Student: The target is a bacterial cupin type-2 domain-containing protein: MKIGNYFCIVVWALVCQPTAFALETSAAVKASVILKADTSWDGKPIIYPEGKPEITGLIIEIVPGGETGWHSHPVSSFGLVLEGELEVQLKSGTFKRLKAGEALAEVINTPHNGRNLGSVPVKLVVFYAGAVGQKLTVTEHAE

The starting minibinder has 84 residues: SSEEELRKVLIKKLLELAEEVKGENIVASNSLRVLAQLGKDGLTVDKVMNNFIEYIKQGTPKEREVLMKIFEKVVAELEKAEAQ

Predicted starting complex, target first:
């Protein structure tokens, strides 16, 4: 090995050495990262709420061909698809597809619509990171 | 204007083809209906067609096969309408 190649390899290894894994596994425990984000999937910053914390969790089921309708969230929320394939679309047309086992950090204060374009039910869990008394969802149509 | 006319042609063709392929591939059919709705919601022809391309890129092999055939038909219809 030439001296230049050896030096670059050593420096790369020292600088590019992976940090400790976020979660460790063992013979009895297996863990894998499904979400690591400091932005929502549209690229905007995630902000933790001020005030008294209140987490709300939902199980959402969308029938084949169904949709949530256009809505927005004033709070950060995090979803994991359990079954089927979810499509989330913005008014711009930009969309994201999530298969079972995939997670996202949802957009904040941005209209979006969740759709099931397939033939099997979509099931997902969503956790809202809100504050006591804070509205979690705003629909395009007033009640 | 020609943009509004092309958008109307695009919407009509997408809905027609969505119905035709419903029995062959429901995801492709529903994707076409979403694309038509984007046009109805005011997106330009270019933006709708870019989303169509994205559906093709992210589709399964079966979905891609169906959507590519439809894409060719849609482009032909738009070219025909643009020539008028």
């Amino acid at each position: 090995m030439k001296i230049g190649n050896y030096f670059c390899i050593v420096v790369w290894a020292l600088v590019c050495q992976p940090t400790a894994f976020a979660l460790e596994t063992s013979a009895a425990v297996k863990a894998s990262v499904i979400l690591k984000a400091d932005t929502s999937w549209d690229g905007k910053p995630i902000i933790y709420p001020e005030g008294k914390p209140e987490i709300t969790g939902l199980i959402i089921e969308i029938v084949p061909g169904g949709e949530t309708g256009w809505h927005s969230h004033p709070v950060s929320s995090f979803g994991l698809v359990l079954e089927g394939e979810l499509e989330v679309q913005l008014k711009s047309g930009t969309f994201k597809r999530l298969k079972a086992g995939e997670a996202l950090a949802e957009v904040i204060n941005t209209p979006h619509n969740g759709r099931n374009l397939g033939s099997v039910p979509v099931k997902l869990v969503v956790f809202y990171a809100g504050a006591v008394g804070q509205k979690l969802t705003v629909t395009e149509h007033a009640e | 204007s020609s943009e509004e006319e092309l958008r109307k042609v695009l919407i009509k063709k997408l809905l027609e083809l969505a119905e035709e392929v419903k029995g062959e591939n429901i995801v492709a059919s529903n994707s076409l209906r979403v694309l038509a709705q984007l046009g109805k919601d005011g997106l330009t022809v270019d933006k709708v067609m870019n989303n169509f391309i994205e559906y093709i890129k992210q589709g399964t092999p079966k979905e891609r096969e169906v959507l590519m055939k439809i894409f060719e038909k849609v482009v032909a219809e738009l070219e025909k309408a643009e020539a008028q």

Where do they meet?

Tutor: On a patch of target strands and loops. All structures and outcomes here are computed from models of the interface, not measured. From binder helix 2, Val27 and Asn30 touch target Leu117, Ser31 hydrogen-bonds to Arg97, Val34 meets Arg115, and Leu38 meets Gly93. From helix 3, Asn51 also touches Gly93, while Glu54, Tyr55 and Gln58 gather around target Phe95. Glu63, in helix 4, pairs with Arg97.

Student: With that design as our reference, would Glu54Val + Gln58Trp strengthen the binder's grip?

Tutor: No, the predicted grip is far weaker. Both original side chains rest against target Phe95. Hydrophobic replacements might seem suited to that ring, but the variant cannot be placed reliably, and this step does not separate the two mutations.

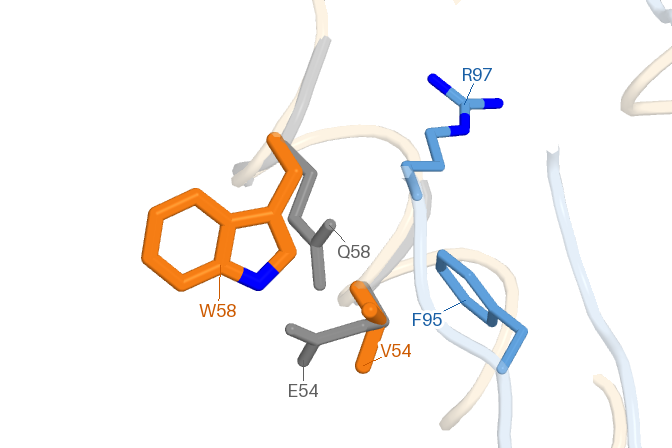
Glu54Val + Gln58Trp overlaid on the earlier pose near Phe95 and Arg97, with old side chains gray, new ones orange and target residues blue. The close-ups each come from a single predicted structure, whose polar contacts are dashed; some don't hold up in repeat predictions, and the text doesn't count them.

Student: Should Val34Trp + Gln58Ser bind worse than the reference?

Tutor: Yes, far worse, by prediction. Binder Val34 lies against target Arg115, and Gln58 against Phe95. Tryptophan may crowd the first site, but without a trustworthy pose either mutation could be responsible.

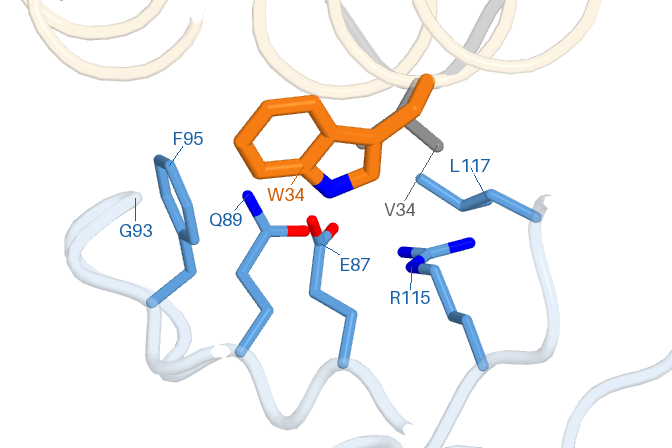
Val34Trp overlaid on the earlier pose, with target residues including Arg115 and Leu117.

Student: Does Glu63Ala reduce binding?

Tutor: Yes, it sharply reduces predicted binding. Alanine cannot make Glu63's salt bridge to target Arg97, and no clear pose emerges. This design seems to depend on a charged or polar group there.

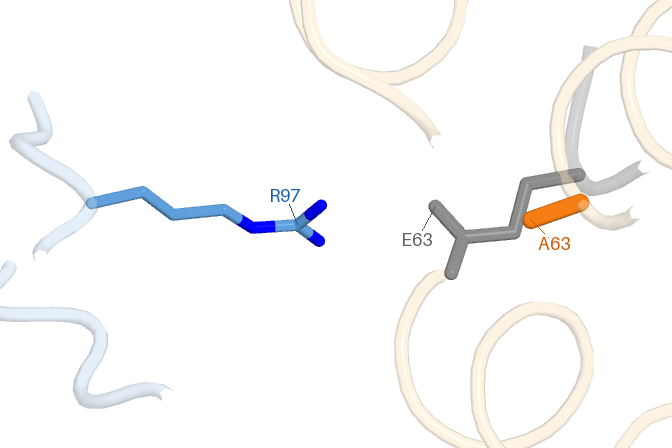
Glu63Ala beside target Arg97.

Student: How does Gln58Ala change affinity?

Tutor: It probably raises it, according to the model, so this variant becomes the reference. Alanine still touches target Phe95, suggesting that a methyl group serves beside the ring without a long, polar side chain to accommodate. Alanine also suits a helix.

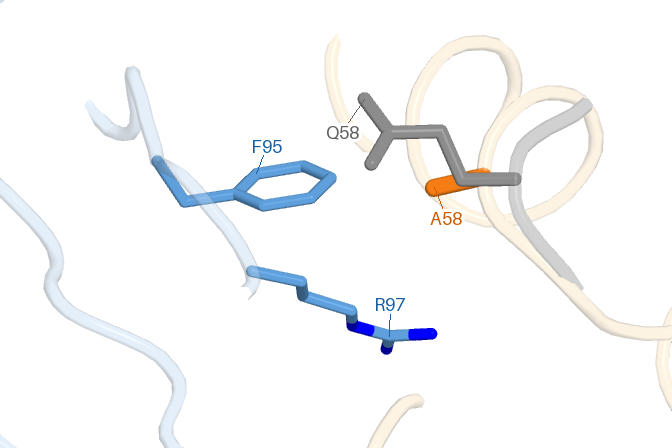
Gln58Ala with target Phe95 and Arg97.

Student: With Tyr55Trp + Glu63Tyr, would the binder hold on more firmly?

Tutor: No, much less firmly in the prediction, with no dependable pose. Binder Tyr55 hydrogen-bonds to target Glu87 and lies against Phe95 and Arg97. This step removes both its hydroxyl and the charge on Glu63, and either loss could matter.

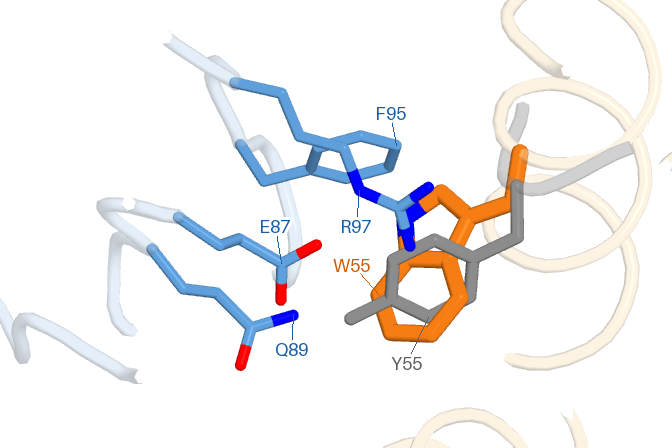
Tyr55Trp overlaid on the earlier pose near target Glu87, Phe95 and Arg97.

Student: Would Ala58Trp strengthen the grip?

Tutor: No, it greatly weakens the modelled grip. Alanine's contact with target Phe95 gives way to an uncertain placement. I infer that a bulky ring fits poorly here, which may also bear on Glu54Val + Gln58Trp.

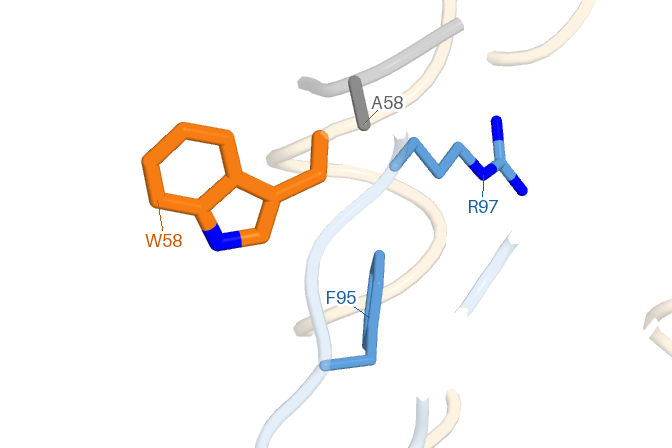
Ala58Trp with target Phe95 and Arg97.

Student: Should Asn30Arg + Tyr55Arg bind worse than the reference?

Tutor: No, it is expected to bind far better, and both mutations join Ala58 in the reference. Binder Arg30 keeps asparagine's packing and backbone hydrogen bond at target Leu117, and reaches farther to touch Gly65 and bond to the Gly118 backbone. Arg55 turns the hydrogen bond with target Glu87 into a salt bridge and stays against Phe95, despite positive Arg97 nearby. Binder Asn51 switches from touching Gly93 to bonding with its backbone. Both arginines plausibly help, but their shares are unresolved.

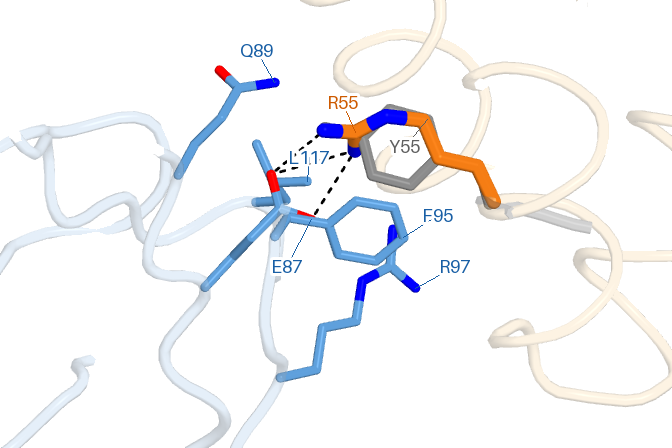
Tyr55Arg with target Glu87, Phe95 and Arg97.

Student: Does Glu63Asp reduce binding?

Tutor: No, predicted binding holds, and the reference keeps Glu63. The shorter aspartate loses the salt bridge to target Arg97. Binder Ser31 also lets go of Arg97, and Val27 of Leu117, while Ala58 gains contact with Arg97. The bridge therefore seems dispensable in this design, despite the earlier alanine result.

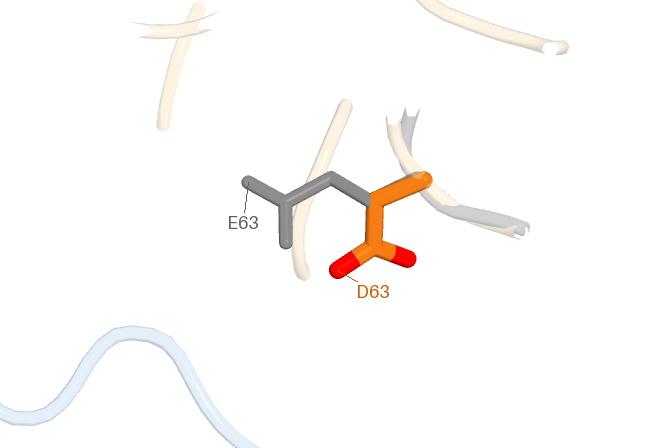
Glu63Asp, with the old binder overlaid on the new pose.

Student: How does Glu54Phe change affinity?

Tutor: It probably lowers it, by a large computed margin. Both side chains lie against target Phe95, so the contacts do not explain the drop. Pairing aromatic rings is no guarantee of a gain.

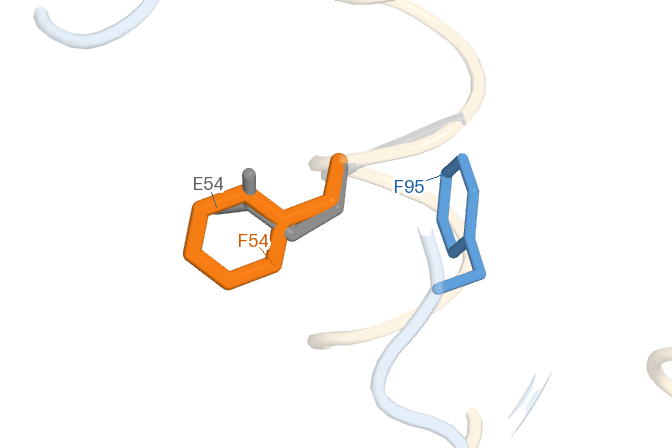
Glu54Phe beside target Phe95, with the old binder overlaid on the new pose.

Student: With Arg30Ala + Leu38Thr, would the binder hold on more firmly?

Tutor: No, less firmly, as modelled. Ala30 touches target Leu117 but loses Gly65 and the backbone hydrogen bonds. Thr38 only grazes Gln89 and Gly93, whereas leucine rests on Gly93. Binder Asn51 shifts its hydrogen bond to the Ser92 backbone while touching Gly93. Either shortened side chain may lack the necessary reach.

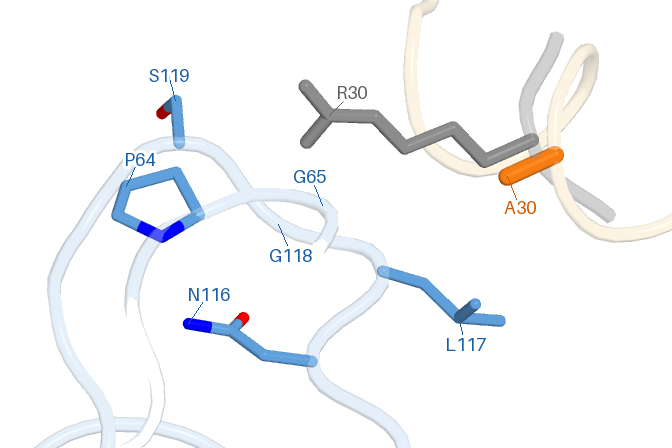
Arg30Ala with target residues including Gly65, Leu117 and Gly118.

Student: Would Glu54Trp strengthen the grip?

Tutor: No, it weakens the predicted grip. Tryptophan touches target Phe95 as glutamate does, leaving no evident cause among the contacts.

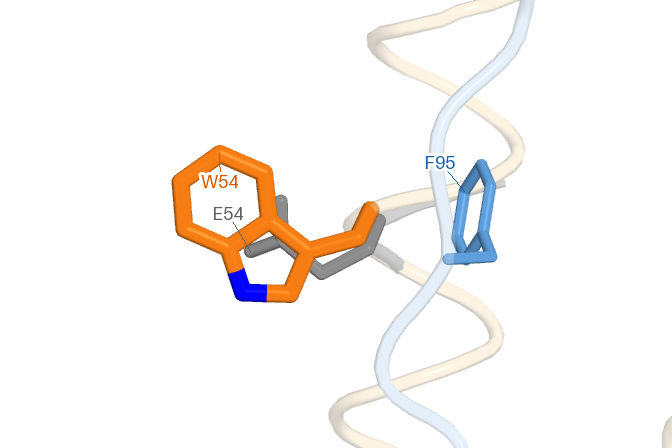
Glu54Trp beside target Phe95.

Student: Should Glu54Arg bind worse than the reference?

Tutor: Yes, it is predicted to bind worse, although contact with target Phe95 persists. Every replacement tried here removes a negative charge, which may suit a site bearing several positive residues, but that is only an inference.

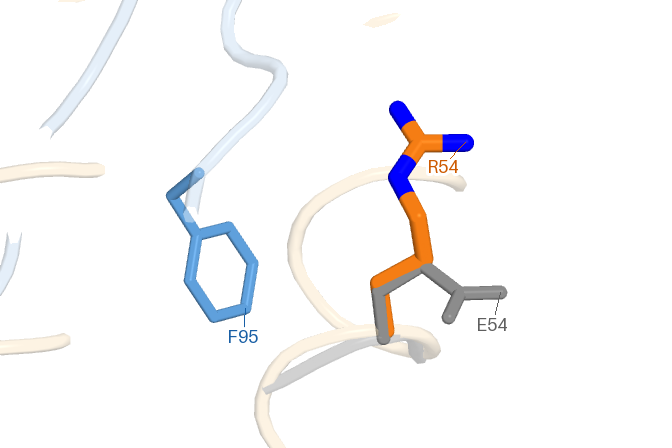
Glu54Arg beside target Phe95.

Student: Does Arg55Leu reduce binding?

Tutor: Yes, computed binding falls steeply, and the pose becomes unreliable. Leucine could in principle cover target Phe95, but cannot replace the salt bridge to Glu87. Tyrosine and arginine both offer that carboxylate a polar partner, which seems important.

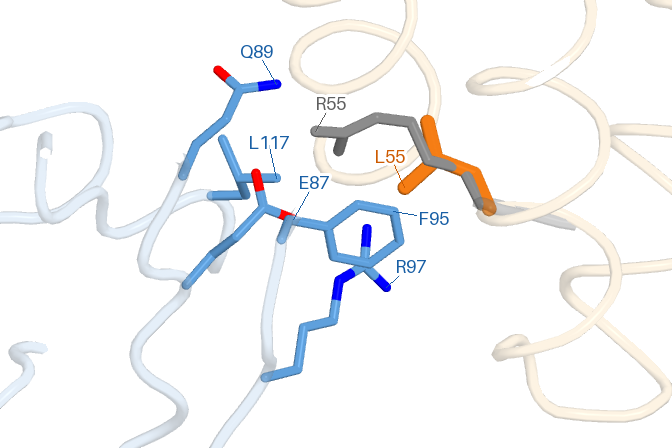
Arg55Leu overlaid on the earlier pose near target Glu87, Phe95 and Arg97.

Student: How does Val27Gln + Arg30Leu change affinity?

Tutor: The prediction is a large drop. Both new residues still touch target Leu117, but Leu30 gives up Gly65 and the hydrogen bonds to the Leu117 and Gly118 backbone. That is a plausible cause, though Gln27 may contribute.

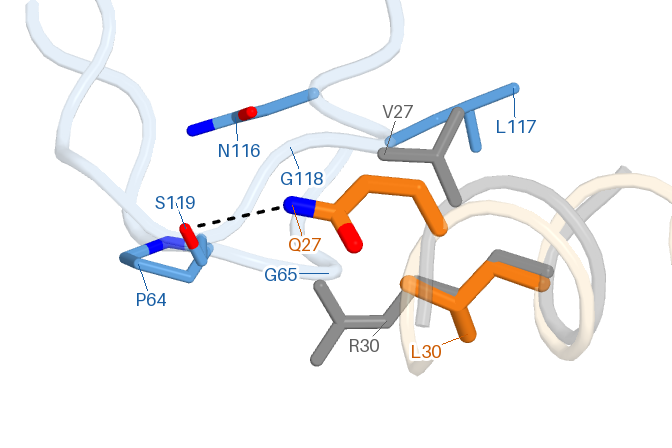
Val27Gln + Arg30Leu near target Gly65, Leu117 and Gly118.

Student: With Leu43His + Phe71Gln, would the binder hold on more firmly?

Tutor: Yes, more firmly in the model, and both enter the reference. In a binder loop, Leu43 only brushes target Lys91 and Ser92, whereas histidine hydrogen-bonds to the Lys91 backbone and rests against Ser92. Position 71, in helix 4, has no lasting target contact before or after. The new bond is the visible explanation, but neither mutation is tested alone.

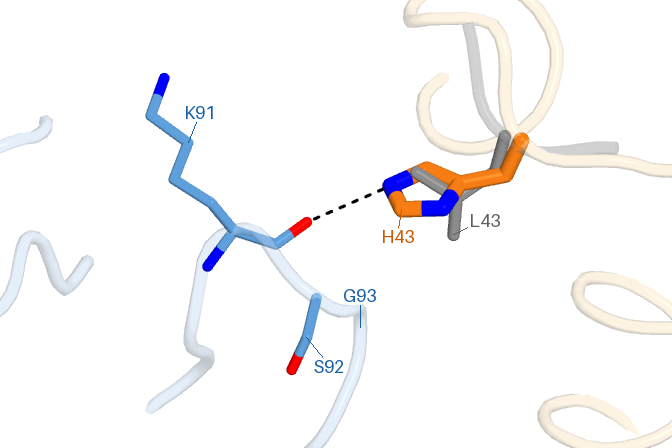
Leu43His with target Lys91, Ser92 and Gly93.

Student: Would Arg55Met + Glu63Asp strengthen the grip?

Tutor: No, the expected grip is far weaker, with no settled pose. The original residues form salt bridges to target Glu87 and Arg97, respectively. Since Glu63Asp alone changes little in the previous reference, suspicion falls on methionine, which is long but uncharged.

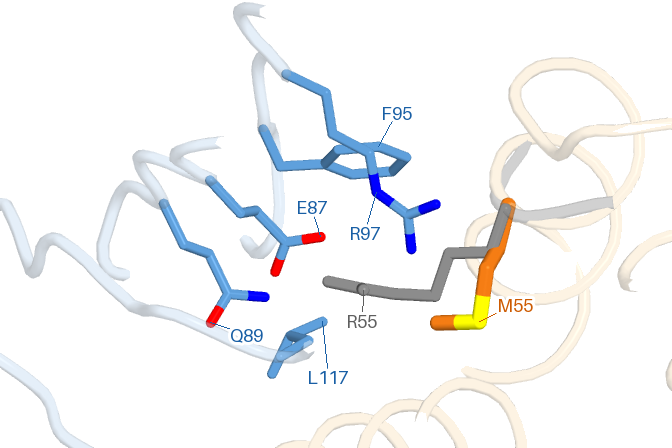
Arg55Met overlaid on the earlier pose near target Glu87, Phe95 and Arg97.

Student: Does Arg30Leu alone reduce binding?

Tutor: Yes, it greatly reduces predicted binding and leaves the placement uncertain. This step isolates binder position 30. Leucine's side chain cannot donate hydrogen bonds, supporting the idea that arginine's bonds to the target backbone at Leu117 and Gly118 matter.

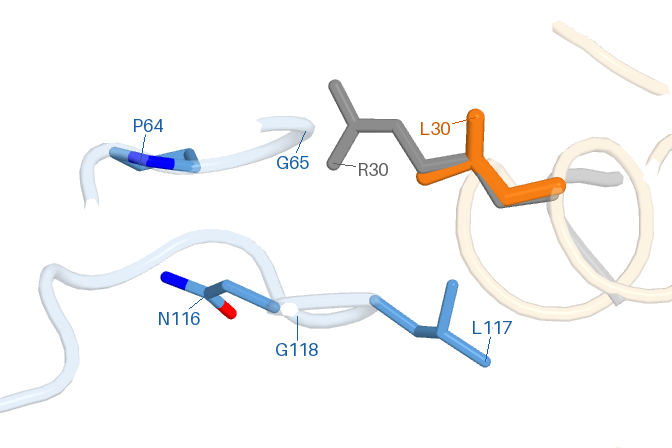
Arg30Leu near target Gly65, Leu117 and Gly118.

Student: Should Ser31Val + His43Tyr bind worse than the reference?

Tutor: Yes, far worse, as computed. Tyr43 extends histidine's backbone bonding from target Lys91 to Ser92 and Gly93, but Val31 loses serine's bond to Arg97 and merely skims Leu117. Binder Arg55 gains a bond to Gln89 and has Arg115 instead of Arg97 as its positive neighbor, while Leu38 leaves Gly93 and Asn51 leaves Phe95. The added bonds apparently fail to offset this rearrangement, which either mutation could cause.

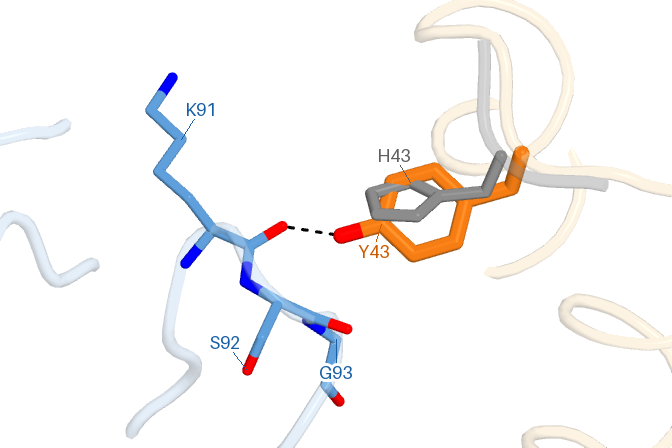
His43Tyr with target Lys91, Ser92 and Gly93.

Student: Which design comes out best overall?

Tutor: The one carrying Asn30Arg + Leu43His + Tyr55Arg + Gln58Ala + Phe71Gln. Its interface is modelled with confidence, and it is predicted to bind far better than the start. Its sequence is: SSEEELRKVLIKKLLELAEEVKGENIVASRSLRVLAQLGKDGHTVDKVMNNFIERIKAGTPKEREVLMKIQEKVVAELEKAEAQ

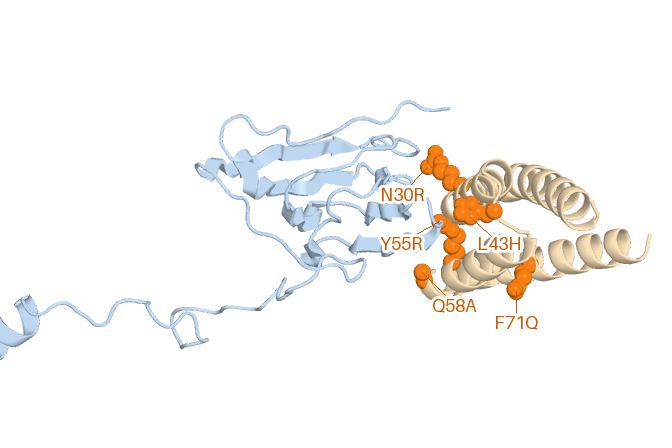
The final complex, with the target pale blue, the binder pale orange and side chains that differ from the start as orange spheres.

Student: What does this target want from a binder?

Tutor: The predictions favor long hydrogen-bond donors at binder positions 30 and 55: one arginine reaching the target backbone at Leu117 and Gly118, another pairing with Glu87 while lying against Phe95. Beside that ring, they favor small alanine at 58 and glutamate at 54. Histidine at 43, tested together with Gln71, appears to suit the backbone of the target's Lys91 loop.

Binder Val27, Ser31, Val34 and Leu38 supply supporting contacts, though none is changed alone. At 63, glutamate pairs with target Arg97, and aspartate is tolerated with both arginines present. The predictions argue against hydrophobic replacements at 30 or 55, tryptophan at 58, aromatic or positive residues at 54 and, at least in the starting design, alanine at 63.